# Editing a minibinder against a Leptospiraceae YCII-related protein

The starting design is a helical minibinder of 85 residues that lays its third helix across the target, a YCII-related domain-containing protein from a Leptospiraceae bacterium.

Target sequence: MKQYMLVQYGFEKPTPEIMSEWKKWFDAIGARTVEQKGITATSVLDSSGMQNITADLERATGYTILTAESMQEAQSIAIQCPFITSISIFELAG

Starting design: MSPETRELIEVMRRMRAIVRQPNPDRRANRRLLRRAQELFERVRHSLPGGKRGMLSYLLNALIELVDEDGEVLAPIHQKFIEVIN

The predicted pose of the binder on its target:
């Protein structure tokens, strides 16, 4: 069993339909959940300097750490996420 | 139910009157949401994973949209109340 960090990007005002889809997704993850938090601010530092990512459709808005047997299983879970823009999937060392 | 979870529910119930107003008292809303965030951080790991994720999502949405009208806030707030109960 490995841990995967899923980082969701994008924010829009939730509708009742979108909230229902998020509830379904979080319920399906259920006991696999290791951690979940919202992300409120994003900065990127690279060779060109520091950049704050503030645009609602570009910024990270939350992460979920979950247990899965493989990257393939983590991907099948991520596919069901009702993300606004995208979701990144990271396999954690350990 | 822990005392902190009871207090979180009560804080969110007090918020109900505010989010139903067409021009909500923003200072009161911010104060209640700050308190709710503090309480949630203390209780979050006592919640089942699905409920924890959903409540975190809804609370963040309320914080992100705190300056919006009650029409925007009320459905999100109502969902929070439904999920935590």

On the binder's third helix, Met54, Tyr57 and Leu58 cover a helical patch of the target formed by Met19, Trp22, Lys23 and Phe26. Further along, binder Ala61, Glu64 and Leu65 meet a target loop carrying Phe11, Lys13 and Pro14. The binder's second helix makes polar contacts with the target strand from Glu35 to Lys37, while its fourth helix rests against target Pro14, Met19 and Lys23.

All structures and changes in binding described here are computed, not measured. Each design is made from, and compared with, the best one so far, called the baseline.

## 1. E64M

True or false: compared with the starting design, E64M changes predicted binding very little.

Prediction: False; binding improves. Binder Glu64 lies against target Phe11 and forms a salt bridge with target Arg59. Methionine gives up the charge pairing but touches both residues, suggesting that a flexible, nonpolar chain suits this spot beside an aromatic ring. Nearby, binder Asn60 gains contact with target Gly38 and a hydrogen bond to the backbone of target Thr61. E64M is carried forward.

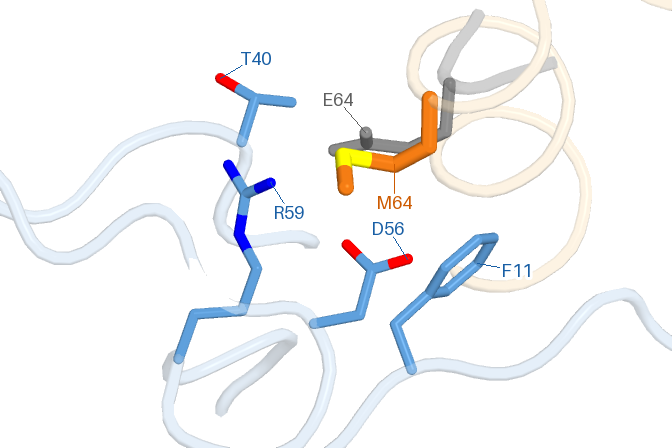
E64M, with the old side chain in gray, the new one in orange, and target Phe11, Thr40, Asp56 and Arg59 in blue. The close-ups each come from a single predicted structure, whose polar contacts are dashed; the discussion ignores those that don't recur across predictions.

## 2. G53A and A61M

Is the design with G53A and A61M modelled as a weaker or stronger partner for the target?

Prediction: Stronger, it appears. Binder Gly53 only grazes target Phe26 and Gln36, whereas alanine's methyl group settles against them. Binder Met61 keeps alanine's contact with target Pro14 and also reaches Phe11. Both edits plausibly fill spare room along the third helix, and alanine generally favors a helix more than glycine does, but neither edit can be credited alone. Both join E64M in the baseline.

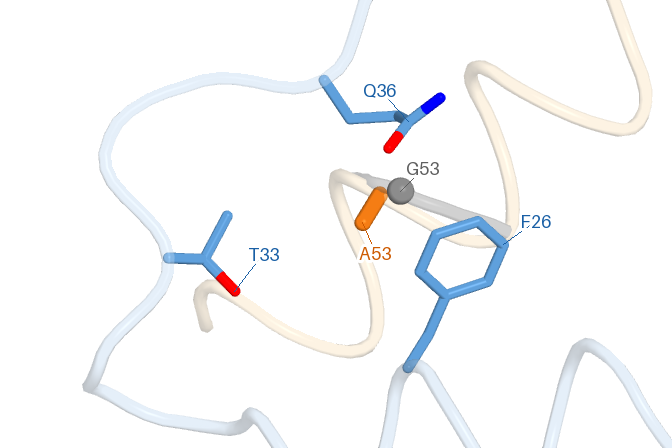
G53A beside target Phe26, Thr33 and Gln36.

## 3. E68I

Can you tell whether E68I improves or worsens computed binding?

Prediction: Worsens it. Glu68, in a binder loop, lies along target Lys13 and forms a salt bridge with it. Isoleucine still touches the lysine but cannot pair with its positive charge, which probably accounts for the loss. The baseline keeps Glu68.

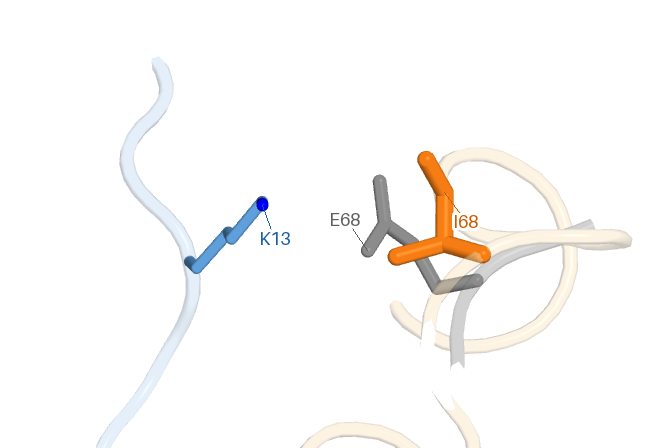
E68I beside target Lys13.

## 4. M54Q

How would you classify the effect of M54Q on predicted affinity: enhancing, neutral or detrimental?

Prediction: Strongly detrimental. Met54, on the binder's third helix, nestles among target Met19, Trp22, Lys23 and Phe26. Glutamine stays against Lys23 and Phe26 and hydrogen-bonds to the Lys23 backbone, but loses Met19 and Trp22. Though similar in length, a polar amide seems a poor replacement for methionine in this largely hydrophobic patch. The edit is dropped.

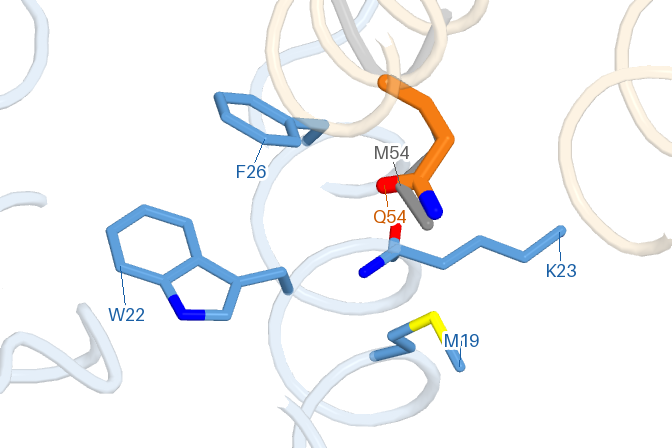
M54Q with target Met19, Trp22, Lys23 and Phe26.

## 5. S56Y and K79M

True or false: compared with the baseline, S56Y with K79M changes modelled binding very little.

Prediction: False; binding deteriorates. Ser56, on the binder's third helix, hydrogen-bonds to the backbone of target Gln36. Tyrosine leans on target Gln36 and Lys37 without making that bond. On the binder's fourth helix, Met79 touches target Met19 just as lysine does. The lost backbone bond is a plausible cause, although the effects of the two edits cannot be separated. Neither is kept.

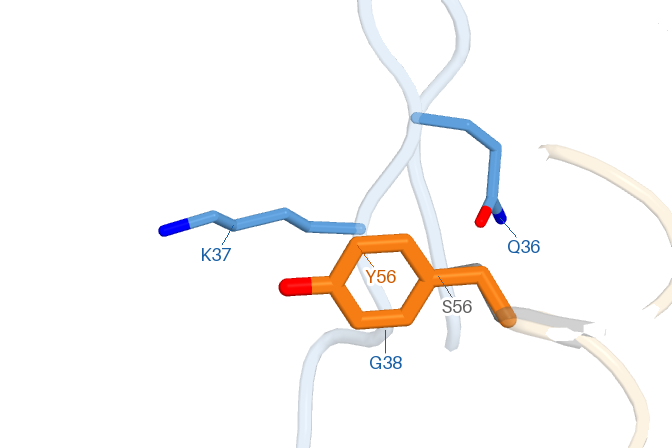
S56Y with target Gln36, Lys37 and Gly38.

## 6. L58F and E68Q

Do L58F and E68Q make the binder a weaker or stronger predicted partner?

Prediction: Much weaker, it appears. In the baseline, binder Leu58 rests on target Met19 and binder Glu68 pairs with target Lys13. The edited binder cannot be placed reliably on the target, so there are no new contacts to interpret. Phenylalanine may be too bulky, and glutamine lacks the charge for a salt bridge, but both explanations are conjecture. The baseline stands.

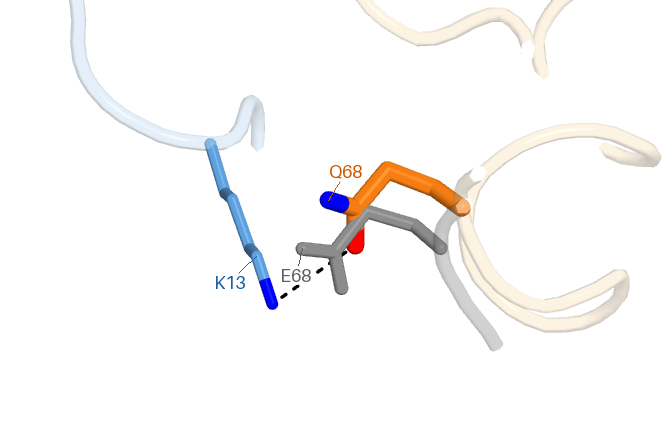
E68Q with target Lys13.

## 7. I63V

Is I63V expected to improve or worsen binding to the target?

Prediction: Neither; it looks neutral. Ile63, on the binder's third helix, only brushes target Thr40, and the shorter valine makes no lasting contact with the target. So marginal a contact apparently contributes little. The baseline keeps Ile63.

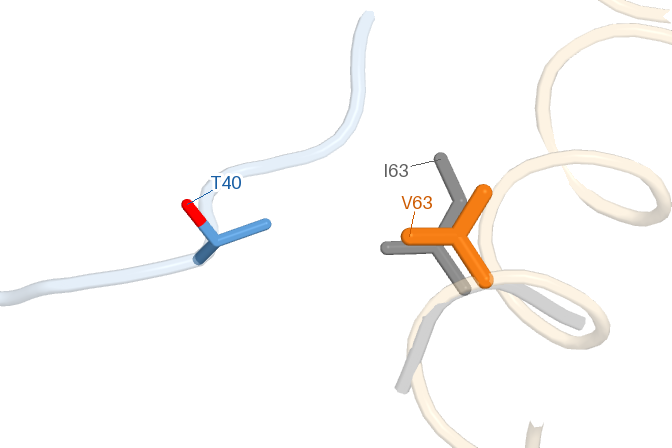
I63V near target Thr40.

## 8. I63L

Is the effect of I63L on computed affinity enhancing, neutral or detrimental?

Prediction: Detrimental. Leucine skims target Thr40 much as isoleucine does, so the direct contacts do not explain the result. Isoleucine and valine both branch next to the backbone, while leucine branches further out, and that difference in shape may disturb neighboring side chains. The edit is not kept.

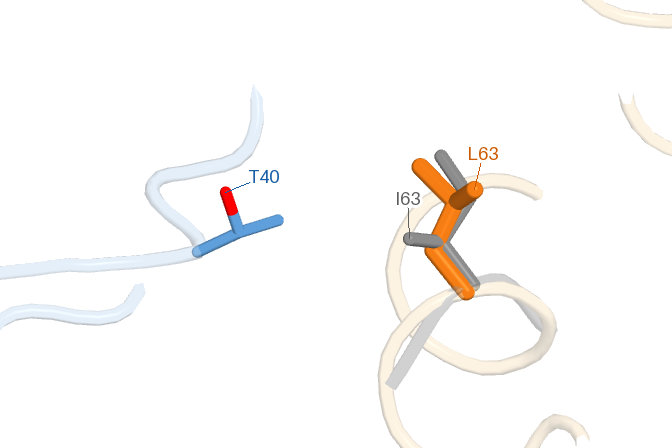
I63L near target Thr40.

## 9. R44W and M64F

True or false: R44W with M64F leaves predicted binding close to that of the baseline.

Prediction: False; binding deteriorates sharply. Arg44, on the binder's second helix, forms a salt bridge with target Glu35 and a hydrogen bond to the backbone of target Gln36. Tryptophan loses both and simply lies against Gln36. Binder Phe64 keeps methionine's contact with target Phe11 and adds Thr40 and Arg59. Either large ring might fit awkwardly, and this design cannot show which matters more. Both edits are dropped.

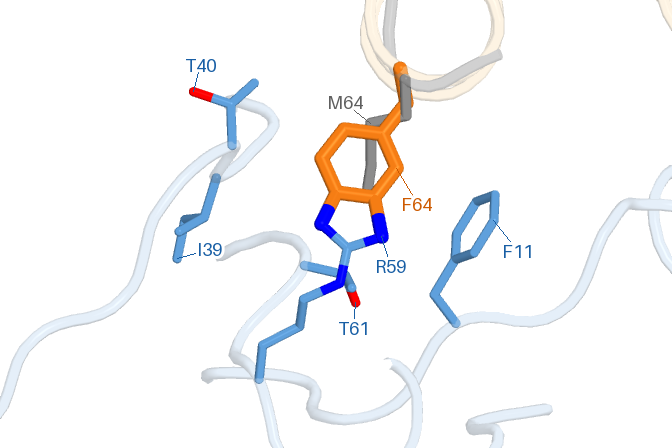
M64F with target Phe11, Ile39, Thr40, Arg59 and Thr61.

## 10. R44N

Is the R44N design computed to be a weaker or stronger partner for the target?

Prediction: Apparently neither. The shorter asparagine gives up arginine's links to target Glu35 and Gln36 and finds no stable replacement. Those links seem dispensable, perhaps because water competes well for such polar groups. Their loss alone is therefore unlikely to explain design 9. Arg44 stays in the baseline.

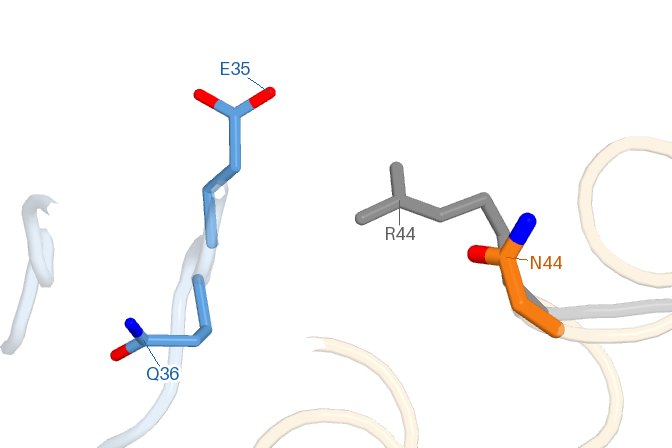
R44N with target Glu35 and Gln36.

## 11. A53D and L65F

Can you tell whether A53D with L65F improves or worsens modelled binding?

Prediction: Worsens it greatly. Binder Ala53 sits against target Phe26 and Gln36. Aspartate trades the Gln36 contact for a hydrogen bond to target Thr33 and puts a charge beside the Phe26 ring. Binder Leu65 touches target Phe11 and Pro14, and phenylalanine spreads onto Glu12 and Lys13 as well. Meanwhile, binder Asn60 loses its bond to the target backbone. The cost of shielding a charge from water, the extra bulk, or both could be responsible. Neither edit is kept.

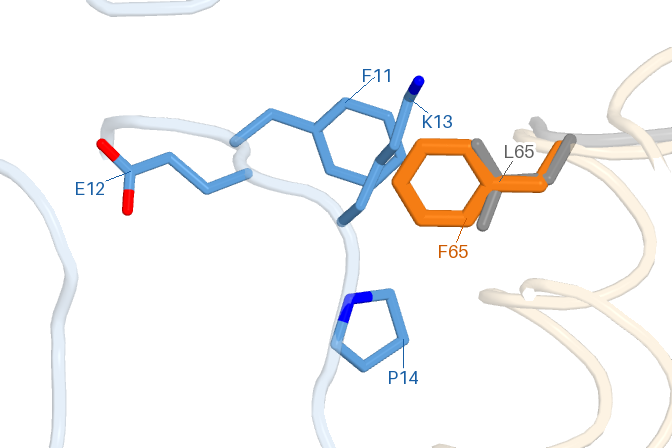
L65F with target Phe11, Glu12, Lys13 and Pro14.

## 12. P75K

How would you classify P75K for expected affinity: enhancing, neutral or detrimental?

Prediction: Neutral. Pro75, on the binder's fourth helix, makes only glancing contact with target Met19, and lysine reaches target Pro16 instead. That such different residues fare alike suggests a tolerant position at the rim of the interface. The baseline is unchanged.

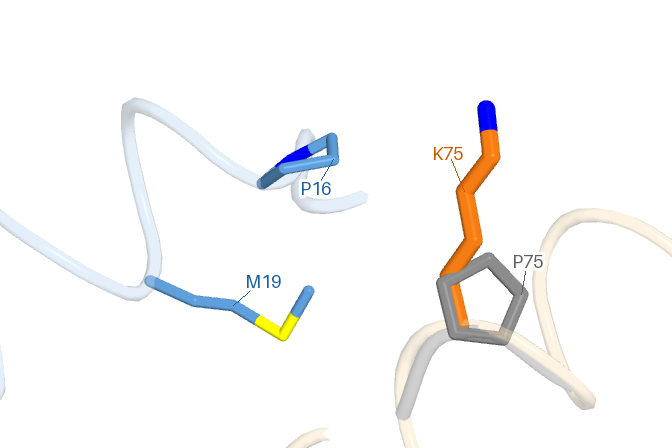
P75K with target Pro16 and Met19.

## 13. M64Y

True or false: compared with the baseline, M64Y makes little difference to computed binding.

Prediction: False; binding deteriorates. Tyrosine keeps methionine's contact with target Phe11, lies against target Arg59, and hydrogen-bonds to target Asp56 and Arg59. Binder Arg44 loses its salt bridge, but design 10 suggests that this matters little, so the contacts offer no clear explanation. A rigid ring may fit here less well than a flexible chain, which would also be consistent with design 9. The baseline keeps Met64.

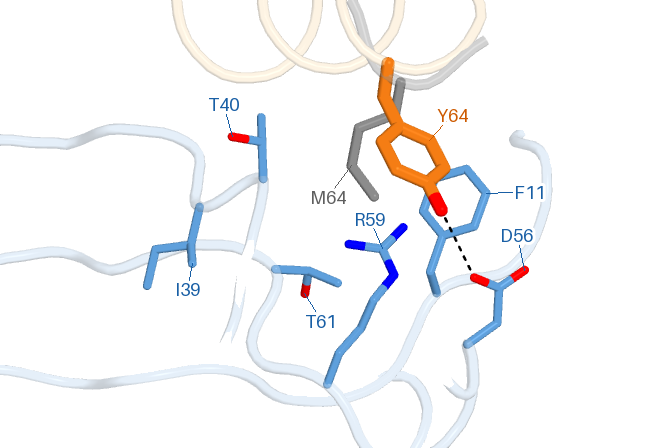
M64Y with target Phe11, Ile39, Thr40, Asp56, Arg59 and Thr61.

## 14. L58M

Does L58M give a weaker or stronger predicted partner for the target?

Prediction: Far weaker, it appears. Leu58, on the binder's third helix, presses against target Met19, while methionine holds no consistent contact with the target. Hydrophobic character alone seems insufficient, and leucine's compact, branched shape may be what fits. The result with phenylalanine in design 6 agrees, although a second edit is involved there. Leu58 stays.

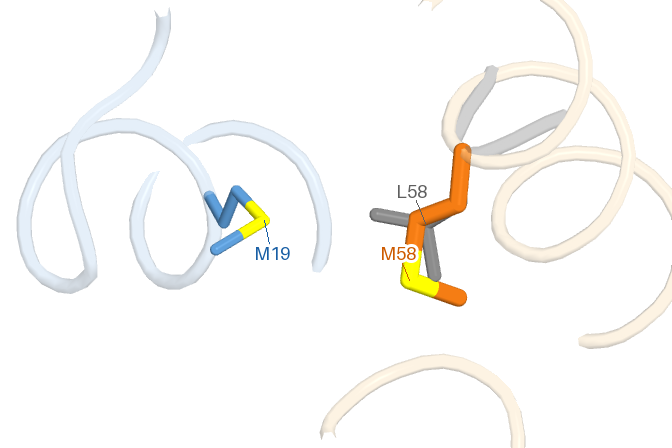
L58M beside target Met19.

## 15. I76Y

Should we expect I76Y to improve or worsen binding?

Prediction: Worsen it, by a wide margin. Ile76, on the binder's fourth helix, touches target Pro14. Tyrosine keeps that contact and adds target Met19, but binder Met54 loses target Trp22, and binder Val83 loses target Lys23. The larger ring may act as a wedge, gaining a local contact while loosening the fit nearby. The edit is dropped.

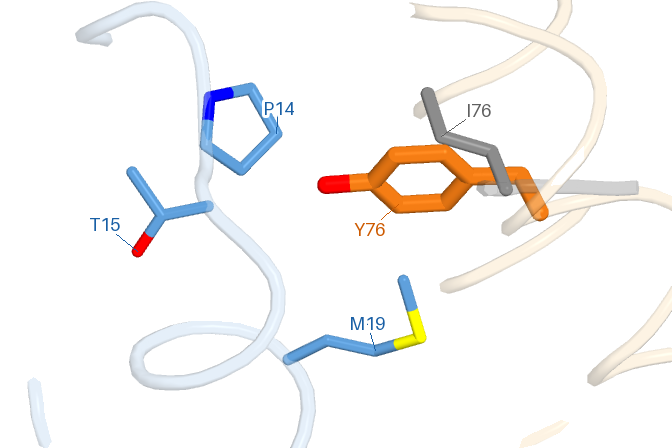
I76Y with target Pro14, Thr15 and Met19.

## 16. R44E

Is R44E enhancing, neutral or detrimental for modelled affinity?

Prediction: Neutral. Glutamate reverses the charge at binder position 44, loses arginine's bonds to target Glu35 and Gln36, and makes no persistent target contact. Together with R44N, this suggests that the interface depends little on this salt bridge. The baseline retains Arg44.

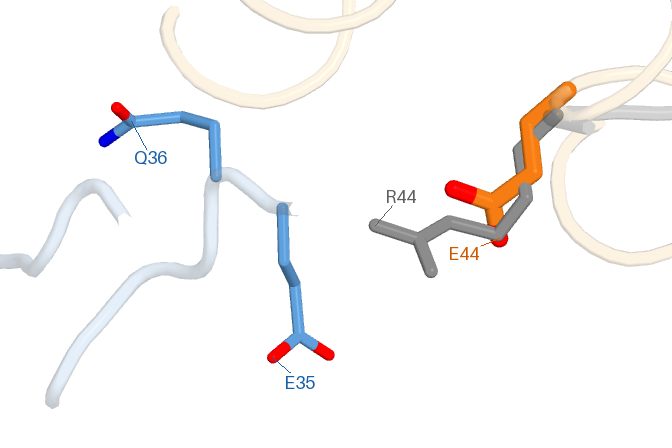
R44E with target Glu35 and Gln36.

## 17. N60L

True or false: relative to the baseline, N60L hardly changes predicted binding.

Prediction: False; binding deteriorates. Asn60, on the binder's third helix, sits over target Gly38 and hydrogen-bonds to the backbone of target Thr61. Leucine touches both residues, but its side chain cannot form the bond. Binder Ser56 also loses its bond to the backbone of target Gln36. The target's backbone here probably needs a polar partner, and a nonpolar group of similar size leaves it unsatisfied. Asn60 stays.

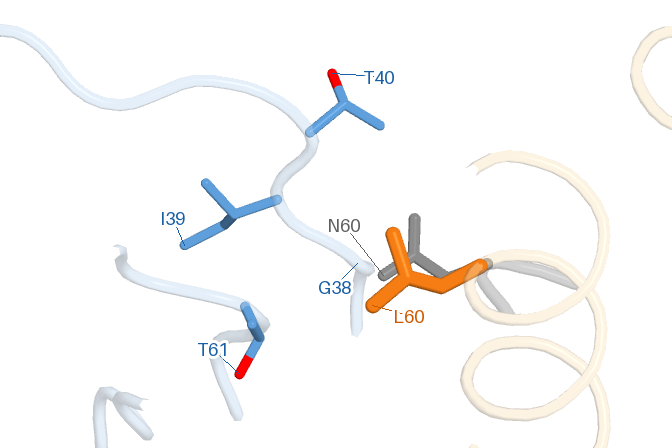
N60L with target Gly38, Ile39, Thr40 and Thr61.

## 18. Y57W

Is the Y57W design modelled as a weaker or stronger partner for the target?

Prediction: Stronger, it appears. Tyr57, on the binder's third helix, lies against target Met19, Trp22 and Phe26. Tryptophan preserves those contacts and extends to target Ile18. Its broader ring system probably covers the hydrophobic patch more fully, and no contacts are lost elsewhere. Y57W is carried forward.

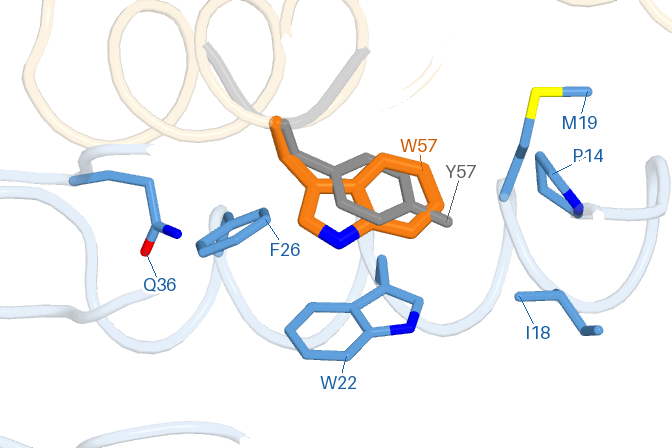
Y57W with target Pro14, Ile18, Met19, Trp22, Phe26 and Gln36.

## The resulting design

Design 18 is the best overall. It combines G53A, Y57W, A61M and E64M, all on the third helix. It is predicted to bind far better than the starting design, and its interface is modelled with confidence.

Final sequence: MSPETRELIEVMRRMRAIVRQPNPDRRANRRLLRRAQELFERVRHSLPGGKRAMLSWLLNMLIMLVDEDGEVLAPIHQKFIEVIN

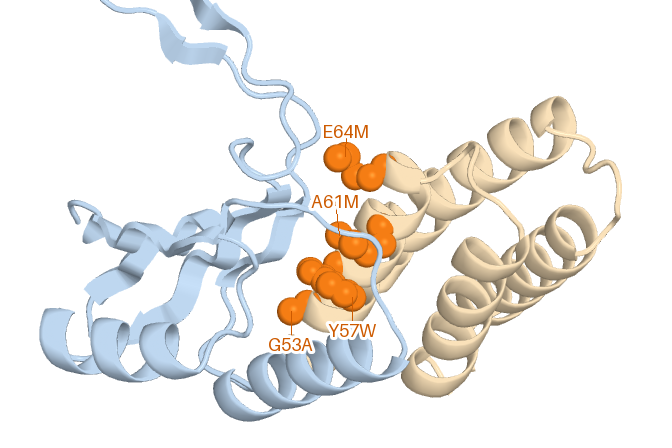
The whole final complex, with the target in pale blue, the binder in pale orange, and the side chains that differ from the start as orange spheres.

## What this target wants from a binder

The predictions favor a helix that presents well-fitted nonpolar side chains to two target patches. Against target Ile18, Met19, Trp22 and Phe26, they favor methionine at binder position 54, a broad tryptophan ring at 57 and leucine at 58. Against target Phe11 and Pro14, they favor a flexible methionine at binder position 64, with isoleucine at 76 and Leu65 retained. A small alanine at binder position 53 and a longer methionine at 61 are favored as a pair.

The predictions also favor particular polar contacts: binder Asn60 with the backbone of target Thr61, binder Glu68 with target Lys13 and, less certainly, binder Ser56 with the backbone of target Gln36. Other binder positions allow some freedom, with 44 accepting asparagine or glutamate, 75 accepting lysine, and 63 accepting valine but not leucine.

On the binder, the predictions argue against a polar amide at 54, methionine at 58, tyrosine at 64 or 76, and nonpolar replacements at 60 or 68. Aspartate at 53 and aromatic rings at 44, 56, 58 or 65 are suspect, though each appears only alongside another edit. Extra contacts alone do not ensure better predicted binding, and a larger side chain seems to help only where it leaves the surrounding fit largely intact.